# A helical minibinder against bacterial CutA

The target was CutA, a bacterial divalent-cation tolerance protein. Its binding site comprised a helical surface, with hydrophobic residues bordered by charged ones, and an adjoining loop.

Target sequence: MKTAHSDIVIALTTTDSRESAQKIAAFLVQEHVVACVNIIPGISSVYYWQGKVVSEDEHLLVIKTTRARAETIKSRLSEIHHYQVPELVILPVIDGLPDYLNWVEETVAIHKPETATD

Starting binder, 92 residues: GLTRHQRRRYERALRKGTELVRRLRRKARLSEEDEADGRFVLFLIDLLIDELERLLEKEGPDPEIEEYIERFRRLREALEAVREEKRAEEER

The two are predicted to dock like this:
């Protein structure tokens, strides 16, 4: 009954606007590349860049998907981001509620059939 | 104006889209992966056009920005055309 939840990952990335975050999240979900994206506004990103400490207001995207989709996520986001060094890290999900983890995996399955019931 | 990084990013996107159009034209039939690639490149083009239009609004007229917008629009049209052509052929 249990899925291989070691196959579930969280990808973290940032964008500079709410509109960009929403467009990116909607596209990834619509294409079945990811199951869900949480958009967290109001983060401050502080980092060293080109000889100085900089601070930027950003939005954090918390992306739930599978390990099988990780290369697609990296490829798509690297092309979308306007940053010279785009922020994208992928973390393994070590455990979770089985129904949720199953839902994530089923949602991103390639060629998911469109049946008449729902 | 545009930074060197922005120019590289826009040129990379233009090259990717041009190569995709060329590749799809050579195929008899588009796979599901080809269709997904097409949808992504169209999304990327629209995102970049929107970004460039906002730059024009913020910074005022800029011929380089206007040229990139036109190049992306032409690429968008070419990509839509080849995808439509292949769908019409498949209906045969």
């Amino acid at each position: 009954m249990k899925t291989a939840h070691s196959d579930i990952v969280i990808a973290l990335t940032t964008t500079d606007s709410r509109e960009s975050a929403q467009k990116i999240a909607a596209f990834l979900v619509q294409e079945h590349v990811v199951a869900c994206v949480n958009i967290i506004p109001g983060i401050s990103s502080v980092y060293y860049w080109q000889g100085k400490v900089v601070s930027e207001d950003e939005h954090l995207l918390v992306i739930k998907t599978t390990r099988a989709r990780a290369e697609t996520i990296k490829s798509r986001l690297s092309e979308i981001h306007h940053y010279q060094v785009p922020e994208l890290v992928i973390l393994p999900v070590i455990d979770g509620l089985p129904d949720y983890l199953n839902w994530v995996e089923e949602t991103v399955a390639i060629h998911k059939p469109e049946t008449a019931t729902d | 104006g545009l930074t060197r990084h922005q120019r590289r990013r826009y040129e990379r996107a233009l090259r990717k889209g041009t190569e995709l159009v060329r590749r799809l034209r050579r195929k008899a039939r588009l796979s599901e992966e080809d269709e997904a690639d097409g949808r992504f490149v169209l999304f990327l083009i629209d995102l970049l056009i929107d970004e460039l239009e906002r730059l024009l609004e913020k910074e005022g007229p800029d011929p380089e920005i206007e040229e990139y917008i036109e190049r992306f629009r032409r690429l968008r049209e070419a990509l839509e055309a080849v995808r439509e052509e292949k769908r019409a052929e498949e209906e045969r």

Binder helix 1 reached the target's H81–Q84 loop and E79, while helix 2 lay across the target's I24, F27 and I80. All structures here were modeled, so every effect on binding is a prediction and none a measurement. Each mutant was compared with the parent sequence, meaning the best binder up to that point.

## Helix 2 and the hydrophobic patch

The first mutant combined A36->W, F40->V and L44->H, and was predicted to impair binding. W36 gained packing against target T72 and R76, but V40 kept only F27 from a footprint that had included R76, E79 and I80, and H44 lost target I80. The binder shifted, and its H5 lost hydrogen bonds to the target loop. No single change could be blamed.

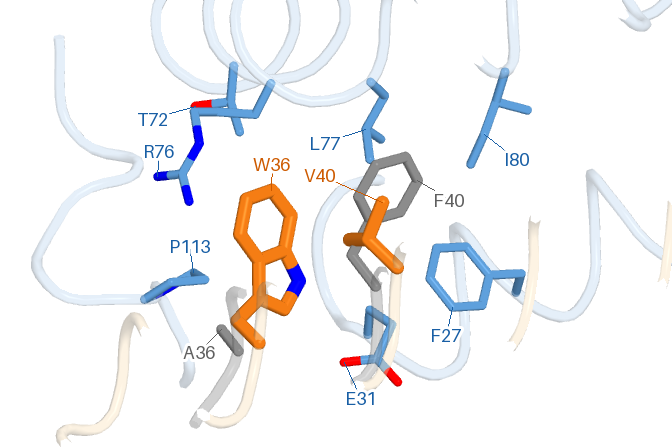
F40->V and A36->W near target F27, T72, R76 and I80, with old side chains gray, new ones orange and target residues blue. In every panel, a dashed line is a polar contact in that particular model; the text counts only contacts that most of the models share.

F43->I alone was also predicted to impair binding. The phenylalanine had spanned target K23, I24, F27 and I80, whereas isoleucine reached only F27. Binder L47 picked up target S20 and I24, but this apparently did not replace the broad ring.

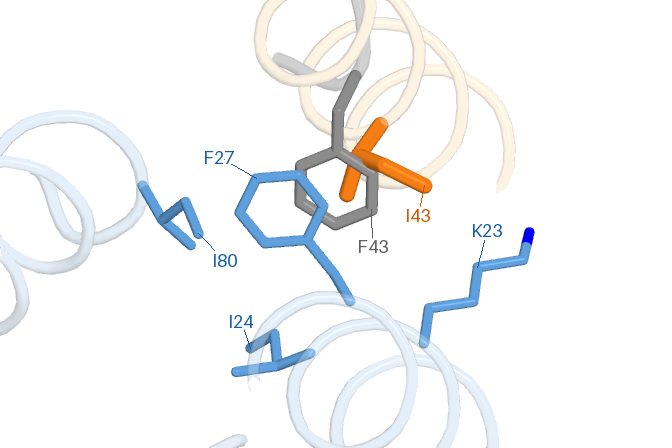
F43->I beside target K23, I24, F27 and I80.

With E32->H, predicted binding was essentially unchanged, and the parent sequence was kept. Neither side chain made a lasting contact with CutA.

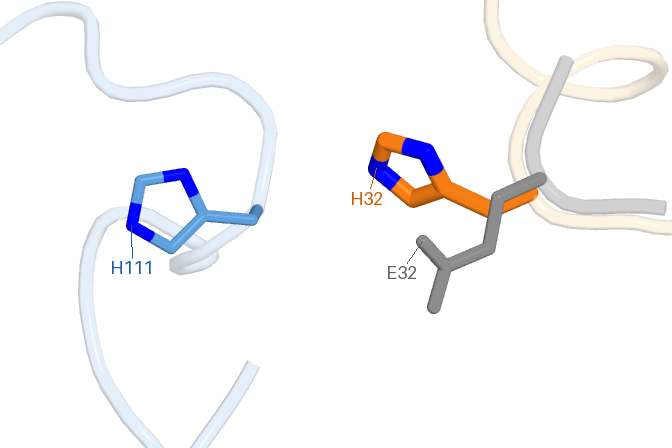
E32->H near target H111.

## The loop edge and the helical face

Together, R9->Y, K16->I and F40->L were predicted to impair binding severely. In the parent sequence, R9 hydrogen-bonded to the backbone of target I80 and H81, K16 formed a salt bridge with target E79, and F40 covered the patch. The mutant could not be placed reliably on CutA, so its contacts could not be read.

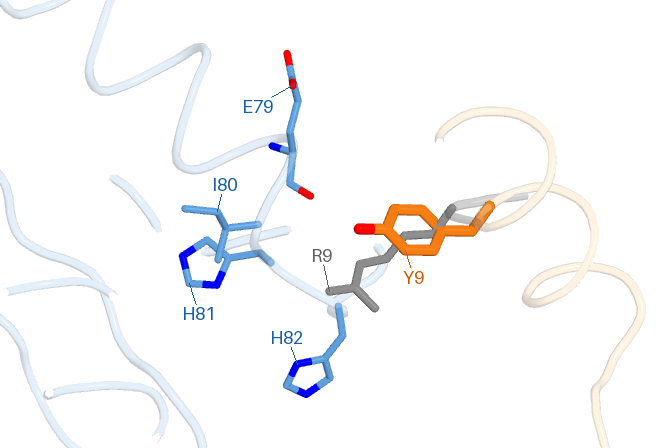
R9->Y near target E79, I80, H81 and H82, with the mutant laid onto the earlier design's pose.

On its own, F40->V was predicted to impair binding greatly, and again the model found no trustworthy arrangement. Valine is probably too short to bridge from target F27 to R76, E79 and I80, which suggested that the ring anchored helix 2.

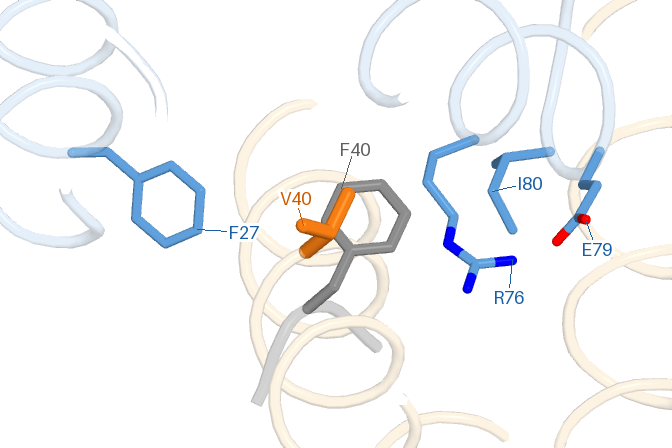
F40->V beside target F27, R76, E79 and I80.

F43->Y was predicted to impair binding. Tyrosine retained target F27 and I80 and hydrogen-bonded to the K23 backbone, but it no longer packed against K23 or I24. The salt bridge from binder D50 to target K23 also disappeared. The hydroxyl may have cost more in fit than its bond returned.

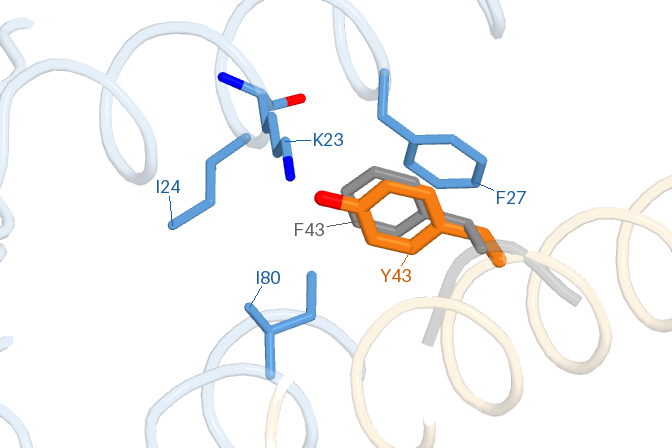
F43->Y beside target K23, I24, F27 and I80.

For R9->Y with R39->Q and E51->D, the prediction was greatly impaired binding. Y9 still lay against target H82, but its backbone partners became E79 and I80, and binder H5 lost its bond to target Y83. Neutral Q39 gave up the salt bridge to target E31, while position 51 remained marginal. Either arginine could have mattered.

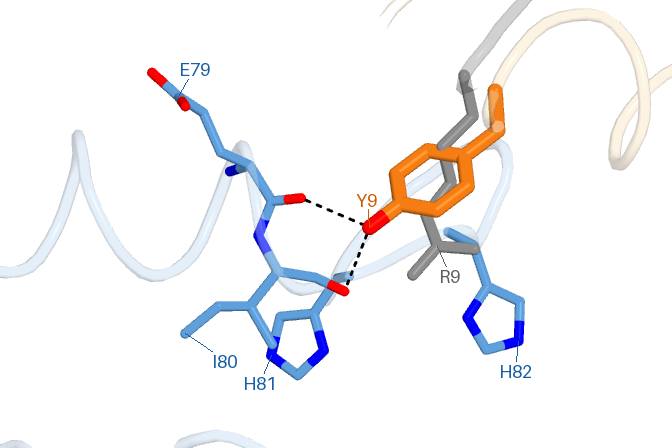
R9->Y beside target E79, I80, H81 and H82.

The helix 1 changes H5->L, R9->N and K16->Y were jointly predicted to impair binding. Leucine, which has no polar side-chain atoms, lost the bonds to the backbone of target H82 and Y83 and touched only Q84. The shorter N9 bonded to target H82 in place of I80 and H81, and Y16 rested on target E79 without a salt bridge. This edge seemed to need polar partners.

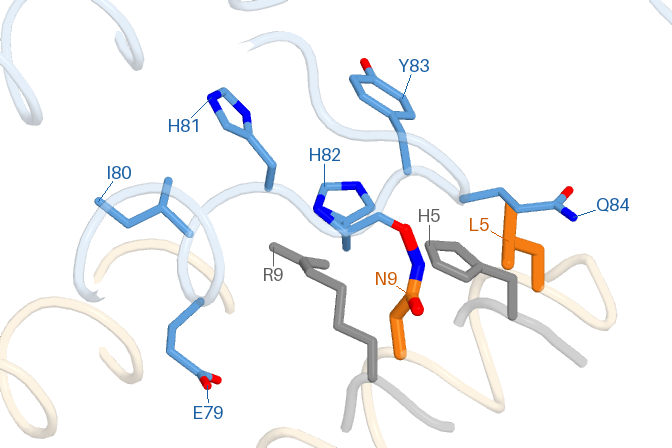
H5->L and R9->N along target residues E79 to Q84.

A mutant carrying E32->D, R39->M and F40->W was predicted to impair binding sharply. Tryptophan kept target F27, R76 and I80 and hydrogen-bonded to E79, and the D32 backbone bonded to target K112. However, M39 traded the target E31 salt bridge for packing on F27, and binder F43 lost target I80. Crowding by the larger ring and the missing charge were both plausible causes.

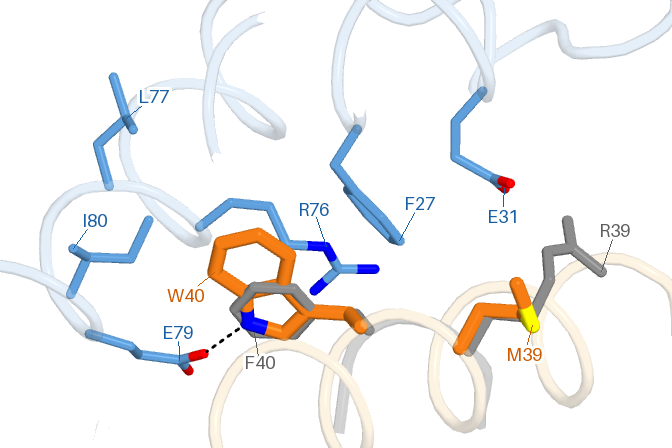
F40->W and R39->M near target F27, E31, R76, E79 and I80.

## The patch and its surroundings

L47->F was predicted to improve binding, and this mutant became the parent sequence. Leucine had touched only target I80. Phenylalanine kept that contact and extended to S20, K23 and I24, probably covering nonpolar surface that the smaller side chain had left open.

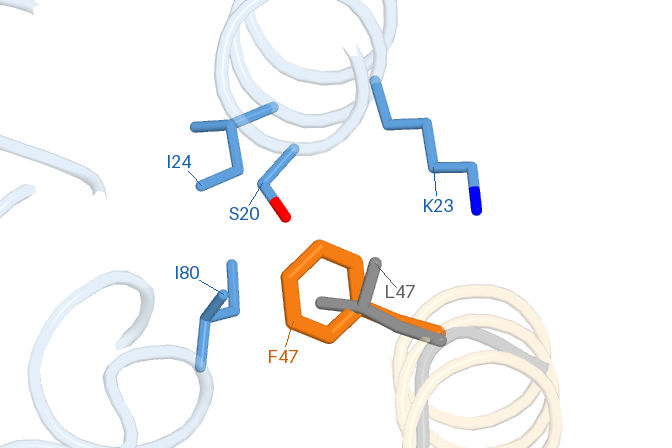
L47->F beside target S20, K23, I24 and I80.

Combining K16->R, A36->S and L44->I was predicted to impair binding. I44 preserved the packing on target E79 and I80, and S36, like the alanine, only grazed CutA. R16 still paired with target E79 but brought its positive charge near target R76, whose salt bridge to binder D37 was lost. That disturbance may explain the result.

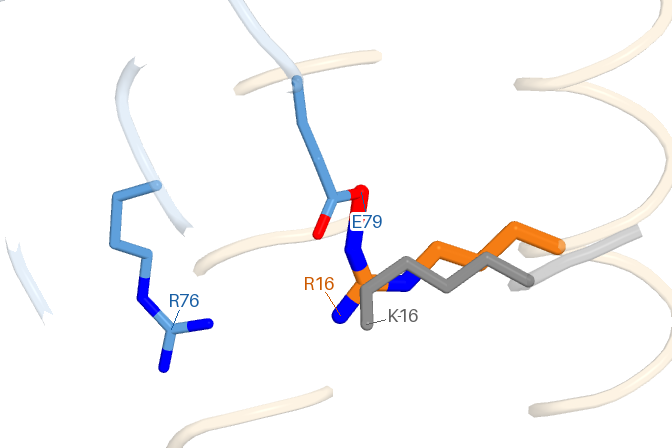
K16->R near target R76 and E79.

H5->Q, F43->M and E51->Y together were predicted to impair binding heavily. Q5 exchanged backbone bonds with target H82 and Y83 for bonding to Q84, and M43 held target F27 and I80 but lost K23 and I24. Binder D37 also parted from target R76. New packing of Y51 on target H82 evidently did not compensate.

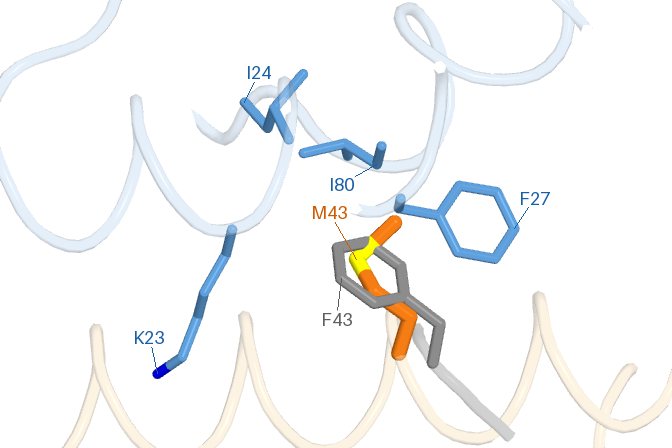
F43->M beside target K23, I24, F27 and I80.

The single change F47->Q was predicted to impair binding. Glutamine merely brushed target K23, leaving the S20, I24 and I80 surface that the ring had covered. Like the comparison with leucine, this pointed to a preference for a large nonpolar group.

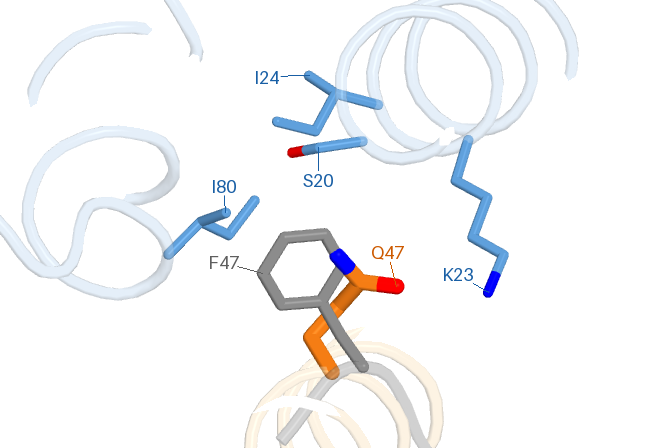
F47->Q beside target S20, K23, I24 and I80.

Predicted binding was also impaired by L44->P. Proline touched target L77 in place of E79 and I80, and the binder moved, with its F40 sliding off those same residues toward target E31 and V33. Proline lacks a backbone amide hydrogen, so distortion of helix 2 may have added to the lost packing.

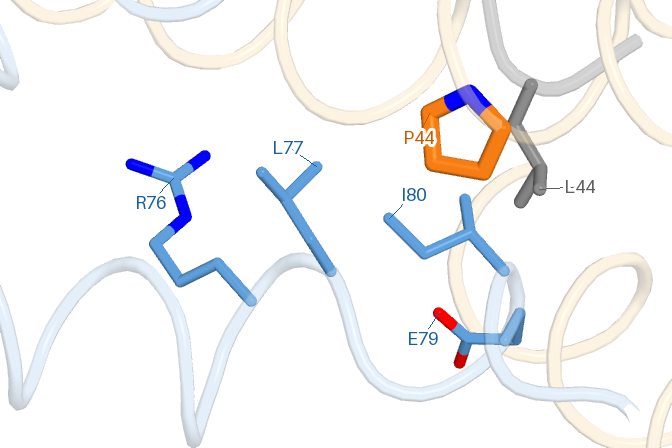
L44->P near target R76, L77, E79 and I80.

E35->K, V41->A and K58->R together were predicted to improve binding, and all three were carried into the parent sequence. None of these positions contacted CutA persistently, before or after. Binder K16 stopped packing against target E79 but kept the salt bridge. The contacts did not explain the gain.

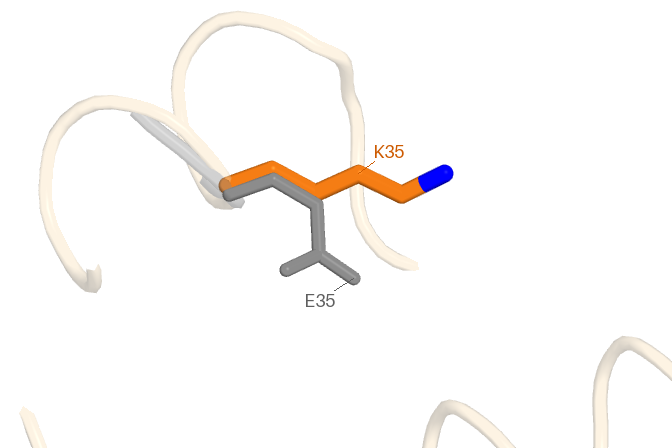
E35->K, with no target residue close enough to be drawn.

In this background, F40->V was predicted to impair binding severely. Valine touched target F27 and R76 but lost E79 and I80. Binder H5 also lost its bond to target H82, and binder F47 its packing on target K23, which suggested that F40 helped seat the wider interface.

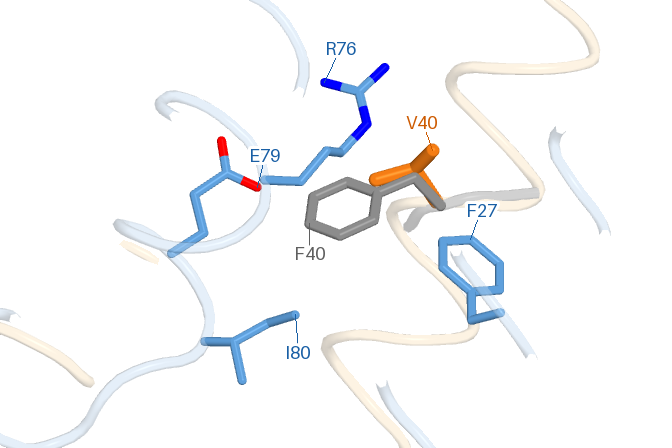
F40->V beside target F27, R76, E79 and I80.

## The whole interface

The best design carried E35->K, V41->A, L47->F and K58->R. It was predicted to bind far better than the starting binder, with a confidently modeled interface.

Final sequence: GLTRHQRRRYERALRKGTELVRRLRRKARLSEEDKADGRFALFLIDFLIDELERLLEREGPDPEIEEYIERFRRLREALEAVREEKRAEEER

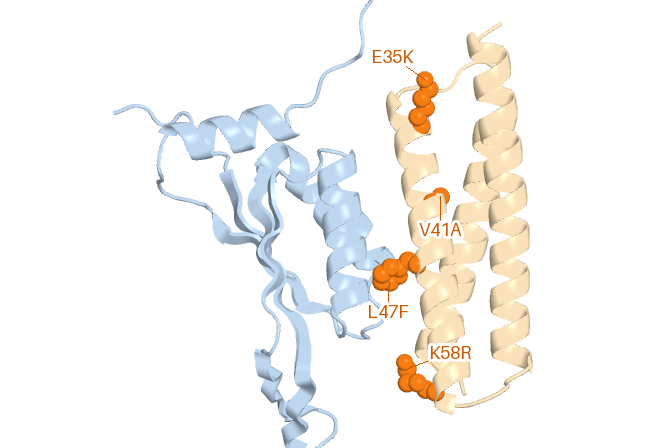
The final complex, with the target pale blue, the binder pale orange and side chains that differ from the start as orange spheres.

The predictions favored phenylalanines at binder positions 40, 43 and 47, covering target I24, F27 and I80, with L44 alongside. Single changes supported each ring and argued against valine at 40, isoleucine or tyrosine at 43, leucine or glutamine at 47, and proline at 44.

Around this core, the favored design offered hydrogen-bonding side chains, H5 and R9, to the backbone of target I80–Y83. It also matched charges, pairing binder K16, D37, R39 and D50 with target E79, R76, E31 and K23, respectively. These preferences were less certain, since those binder residues were changed only in combination or not at all. On that evidence, the models favored keeping the polar contacts, avoiding extra positive charge near target R76, and giving priority to close aromatic packing on the hydrophobic patch.